The binder covers a surface of strands and neighbouring loops, bordered by a helix near the C-terminus of its target, a CENP-V/GFA domain-containing protein from Pseudomonas. It is a nanobody, numbered sequentially along its chain rather than by an antibody scheme. All structures and binding effects here are computed, not observed.

Target sequence: MAIYACHCRDCQTWSGSSFAMHALMPEDAFTVSGEPVEYAYDEGGQHSVHSLCGVCHTRLYNTTSAAPGMKVLRVGTLDRSPDVTPMAHIWVKHKQPWLLLPAGVPSWPQSPSPEGFAQALSNAG

Starting nanobody: QVQLQESGGGLVQPGGSLRLSCAASGSIDGVFAEGWYRQAPGKQREPVAISFVDGSLYYAEPVKGRFTISRDNAQNKVYLQMNSLKPEDTAVYYCWLFYIEGETGSWGQGTQVTVSS

## Candidate 1

The starting design is the first lead. Its Phe32 rests on target Ala2, Tyr4, Leu24 and Phe117, Val53 lies against the C-terminal helix, and Glu103 hydrogen-bonds to target Gln46 and Asn62. Is F32Y+V53P+E103Q bad news for predicted binding?

No, it is good news, and this becomes the current lead. Tyr32 adds hydrogen bonds to the backbone of target Ala2 and Leu24, Pro53 touches Phe117, and Gln103 keeps the glutamate's bonds. The added hydroxyl may help by anchoring the ring, though no mutation is tested alone.

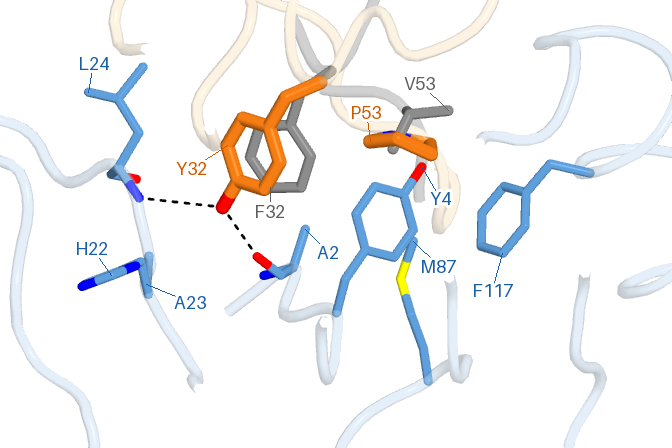
F32Y and V53P near target Ala2, Tyr4, Leu24 and Phe117, with old side chains gray, new ones orange and target residues blue. Only one of the repeated predictions is pictured each time, with dashes for its possible hydrogen bonds; only those that persist from model to model count as bonds in the text.

## Candidate 2

Binder Trp96 contacts target Leu24 and Ala67 and hydrogen-bonds to the Ala66 backbone, while Gly105 grazes Gln46 and Ala66. Is W96M+G105N a predicted upgrade?

No, it is a large downgrade. No reliable bound arrangement emerges, so new contacts cannot be read. Losing the indole's broad face and hydrogen-bond donor is one plausible cause.

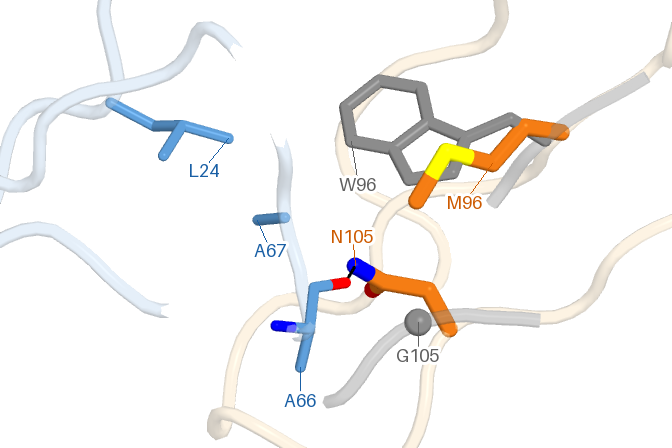
W96M and G105N beside target Leu24, Ala66 and Ala67.

## Candidate 3

Binder Pro53 sits on target Phe117, and Gly105 makes only glancing contact. Is P53Y+G105K harmful or helpful to the modelled complex?

Harmful. Tyr53 reaches target Met87, Phe117 and Leu121, and Lys105 meets Ala66, but binder Ile28 leaves target Pro114 and Gly30 loses its backbone bond to Pro112. The added bulk may displace CDR1.

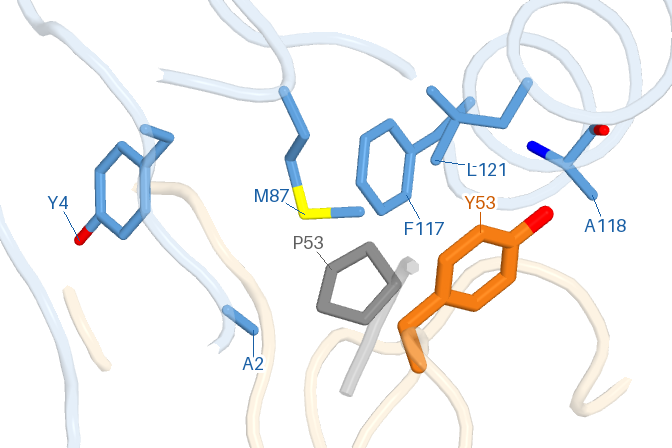
P53Y among target Met87, Phe117 and Leu121.

## Candidate 4

Next to binder Trp96 and its bond to target Ala66, Phe98 nestles among target Leu24, Thr64, Ala66, Ala67 and Val72. Does W96F+F98Y give a better, worse or equivalent predicted binder?

A worse one. Phe96 cannot donate the hydrogen bond, and Tyr98 retains only target Leu24 and Ala67. A hydroxyl may fit poorly in this largely nonpolar site, but either mutation could be responsible.

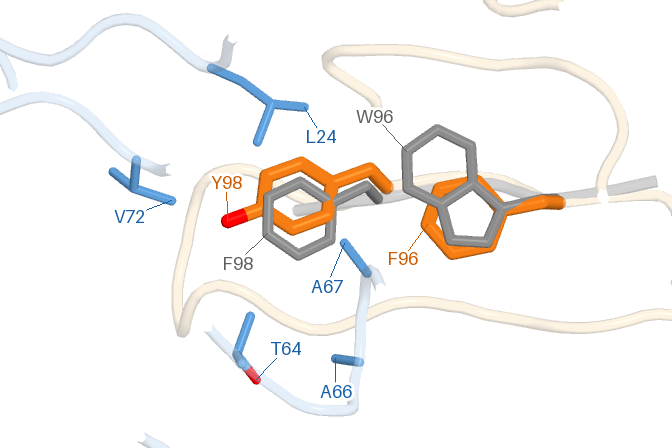
W96F and F98Y near target Leu24, Thr64, Ala66, Ala67 and Val72.

## Candidate 5

Binder Ile100 lies across target His22, Ala23, Leu24 and Val72, and Glu101 touches Cys6. Would you expect I100V+E101N to destabilise the complex?

Yes, it is likely destabilised. Val100 shifts to target Tyr4, Ile90 and Phe117, Asn101 scarcely reaches Tyr4, and binder Gln103 loses its hydrogen bonds. The shorter side chains seem to reseat CDR3.

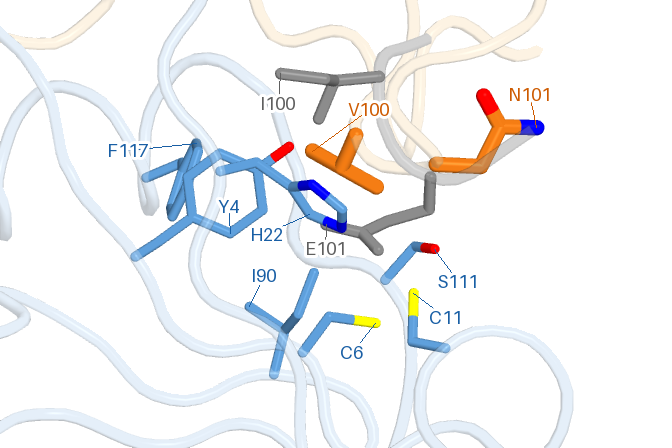
I100V and E101N near target Tyr4, Cys6, Ile90 and Phe117.

## Candidate 6

Binder Ile28 leans on target Pro114, while Val31 has no consistent partner. Is I28L+V31L bad news for computed binding?

No, it is good news, and the candidate takes the lead. Leu28 stays on target Pro114, and Leu31 brushes Pro114 and Phe117. These small contact changes do not clearly explain the gain.

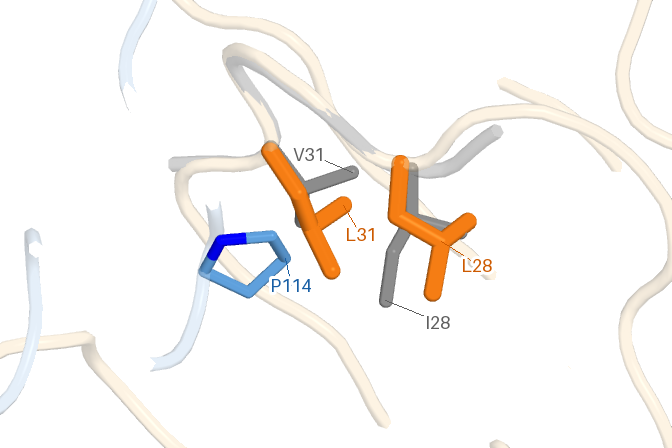
I28L and V31L beside target Pro114.

## Candidate 7

Binder Tyr32, Phe98 and Ile100 all touch target Leu24, and between them cover Ala2, Tyr4, His22, Thr64 and Val72. Is Y32A+F98S+I100V an upgrade in predicted binding?

No, it is a severe downgrade, with no trustworthy model of the complex. Shrinking all three probably empties the hydrophobic centre of the interface.

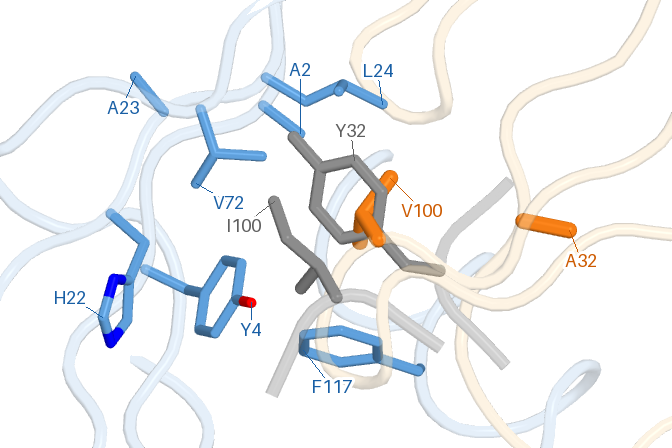
Y32A and I100V near target Ala2, Tyr4, His22 and Leu24.

## Candidate 8

Binder Trp96 still bonds to the target's Ala66 backbone, and Ile100 covers His22 to Leu24 and Val72. Is W96F+I100V predicted to harm or help the complex?

It harms it greatly. Phe96 keeps target Ala67 without the hydrogen bond, and Val100 again moves to Tyr4, Ile90 and Phe117. Both mutations appeared in earlier setbacks, which suggests that each site prefers its larger residue, although neither is isolated.

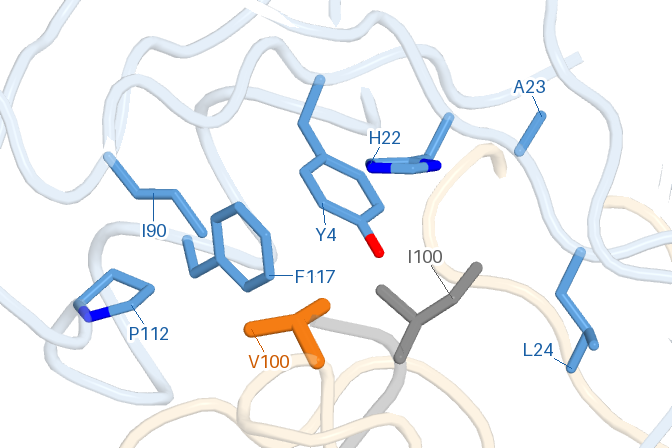
I100V among target Tyr4, His22, Leu24, Ile90 and Phe117.

## Candidate 9

In the current lead, Glu101 hydrogen-bonds to target Tyr4 and touches Cys6 and Cys11, while Thr104 skims Gln46 and Ala66. How does E101D+T104I rate as a predicted binder: better, worse or equivalent?

Equivalent, so the lead stands. Asp101 reproduces the glutamate's contacts and Ile104 only skims target Ala66, leaving the interface much as it was.

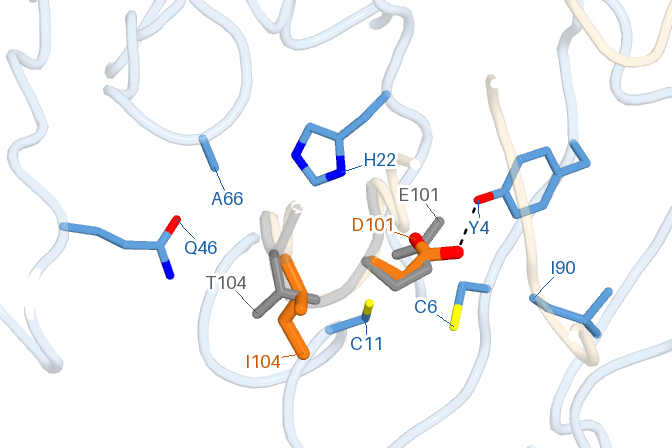
E101D and T104I near target Tyr4, Cys6, Cys11 and Ala66.

## Candidate 10

Binder Ile100 rests on target His22, Ala23, Leu24 and Val72, whereas Gly102 has no lasting contact. Would you expect I100L+G102T to destabilise the complex?

No, it is likely stabilised, and this is the new lead. Leu100 exchanges target Leu24 for Tyr4 while keeping its other partners, and binder Glu101 gains bonds to Tyr4, through the backbone, and to Ser111. Leucine's branching may seat the loop better. Thr102 finds no partner but could influence loop shape.

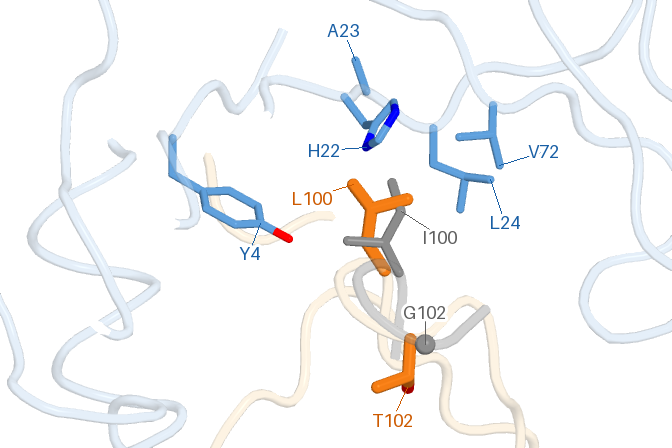
I100L and G102T near target Tyr4, His22, Ala23 and Val72.

## Candidate 11

Binder Tyr99 has no stable target contact, while Glu101 bonds to target Tyr4, Trp91 and Ser111 and touches Cys6. Is Y99W+E101T bad news for modelled binding?

No, it is good news, and both mutations join the lead. Thr101 gives up target Trp91 and Ser111 but adds a hydrogen bond to Tyr4, and binder Leu100 regains target Leu24. A compact hydroxyl side chain may suit this spot. Trp99 stays off the target, so any contribution is probably indirect.

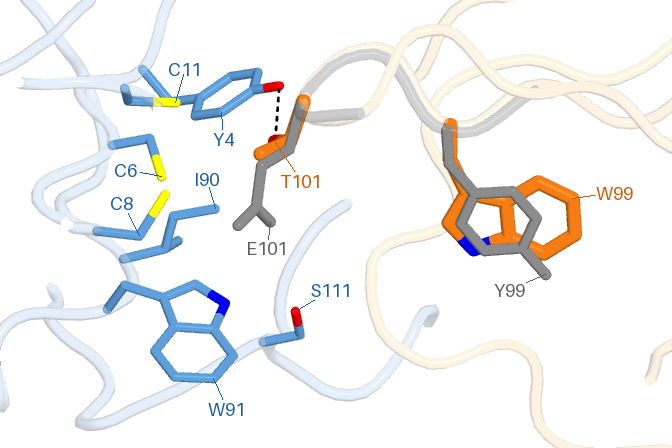
Y99W and E101T near target Tyr4, Cys6, Trp91 and Ser111.

## Candidate 12

Binder Pro53 now contacts target Ala2, Ala118 and Leu121, and Thr101 holds Tyr4 and Cys6. Is P53T+T101Q a predicted upgrade over the current lead?

No, it is a sideways move and is not carried forward. Thr53 touches target Phe117 and Leu121. Gln101 keeps only its backbone bond to target Tyr4 but extends to Cys8 and Ile90, so gains and losses may cancel.

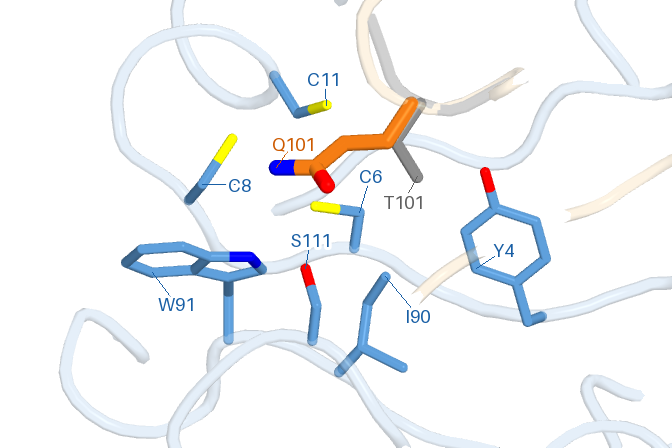
T101Q beside target Tyr4, Cys6, Cys8 and Ile90.

## Candidate 13

Binder Asp29 lies against target Pro112, and Phe52 against Leu24. Is D29T+F52A harmful or helpful to the computed complex?

Very harmful. Thr29 loses steady contact, Ala52 only grazes target Met1, and binder Leu28 and Gly30 release target Pro114 and Pro112. Uncovering Leu24 and loosening CDR1 could both contribute.

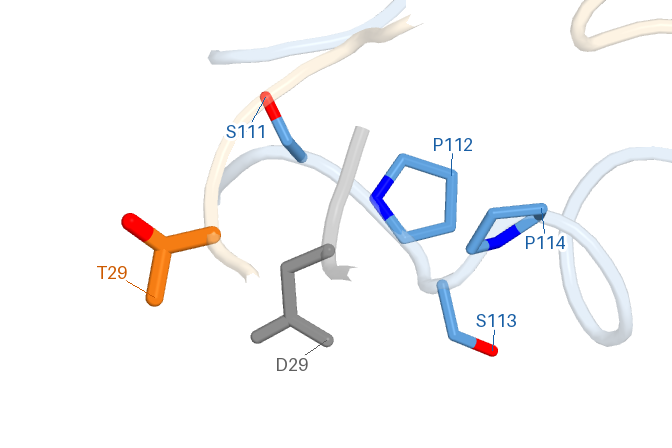
D29T beside target Ser111, Pro112, Ser113 and Pro114.

## Candidate 14

Binder Leu28 sits on target Pro114, and Leu31 lightly touches Phe117. Does L28I+L31M make a better, worse or equivalent binder in the prediction?

An equivalent one, and the lead is unchanged. Ile28 keeps target Pro114, and Met31 brushes Pro114 and Phe117. This edge appears to tolerate similar hydrophobic residues.

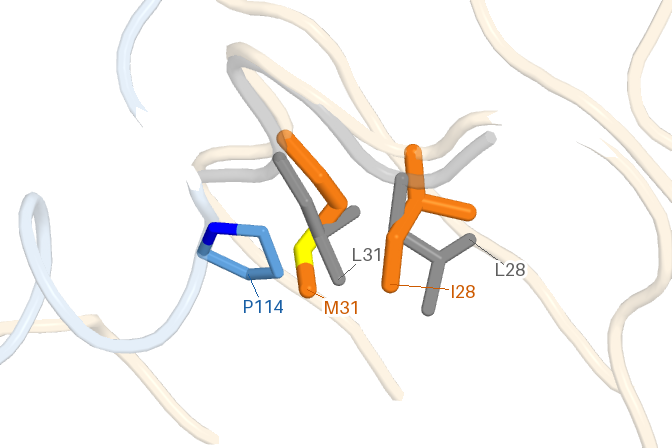
L28I and L31M beside target Pro114.

## Candidate 15

Binder Asp29 contacts target Pro112, while Thr101 bonds to Tyr4 and touches Cys6. Would you expect D29F+T101Q to destabilise the complex?

Yes, it is likely destabilised, and badly. Phe29 moves onto target Ser111 and Ser113, Gln101 reaches Ile90 and Ser111, and binder Tyr32 loses target Ala2 and Tyr4. Because T101Q was tolerated in candidate 12, suspicion falls on D29F, whose ring may push CDR1 out of place.

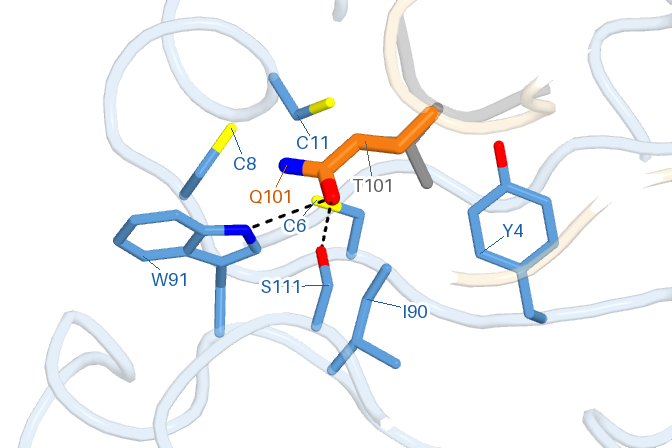
T101Q near target Tyr4, Cys6, Ile90 and Ser111.

## Candidate 16

Binder Gly30 forms a backbone hydrogen bond with target Pro112. Gln103 bonds to target Gln46 and Asn62 and touches Trp14 and Val72. Is G30L+Q103I bad news for predicted binding?

Yes, it is bad news. Leu30 gains packing on target Ile90, Ser111, Pro112 and Phe117 but loses the backbone bond. Ile103 keeps its backbone bond to target Gln46 but not the bond to Asn62. Binder Tyr32 and Leu100 also leave target Leu24, so the extra nonpolar contact apparently fails to repay the losses.

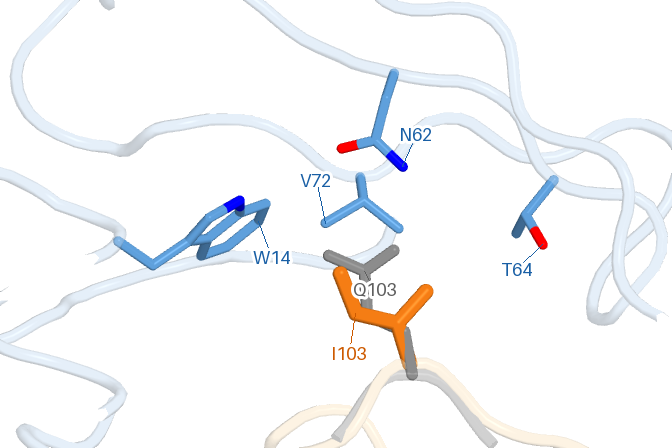
Q103I among target Trp14, Asn62, Thr64 and Val72.

## What the predictions favor

Candidate 11 is the best design overall, predicted to bind far better than the start and with a confidently modelled interface. It carries I28L+V31L+F32Y+V53P+Y99W+I100L+E101T+G102T+E103Q.

Final nanobody: QVQLQESGGGLVQPGGSLRLSCAASGSLDGLYAEGWYRQAPGKQREPVAISFPDGSLYYAEPVKGRFTISRDNAQNKVYLQMNSLKPEDTAVYYCWLFWLTTQTGSWGQGTQVTVSS

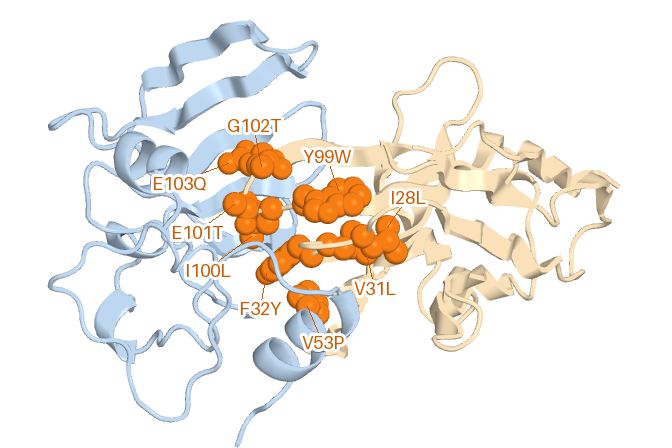
The final complex, with the target pale blue, the binder pale orange and side chains that differ from the start as orange spheres.

Since mutations always came in groups, preferences at single positions remain inferences. The predictions favor a hydrophobic centre, with binder Tyr32, Phe52, Phe98 and Leu100 surrounding target Leu24. Around it they favor well-placed hydrogen bonds: binder Tyr32 to the Ala2 backbone, Trp96 to the Ala66 backbone, a polar residue such as Thr101 to Tyr4, and Gln103 to Gln46 and Asn62.

Along the target's C-terminal helix and the loop before it, the models favor an aliphatic residue at binder position 28, Asp29 and Gly30 against target Pro112, and a compact proline or threonine at binder position 53. Binder Tyr37 and Trp107 cover target Pro68, Ile50 covers Met70 and Tyr58 covers Pro26, though none was varied.

The predictions argue against shrinking the central side chains, replacing binder Trp96 or Asp29, and adding bulk at binder positions 30 or 53, where new contacts come with the loss of existing ones.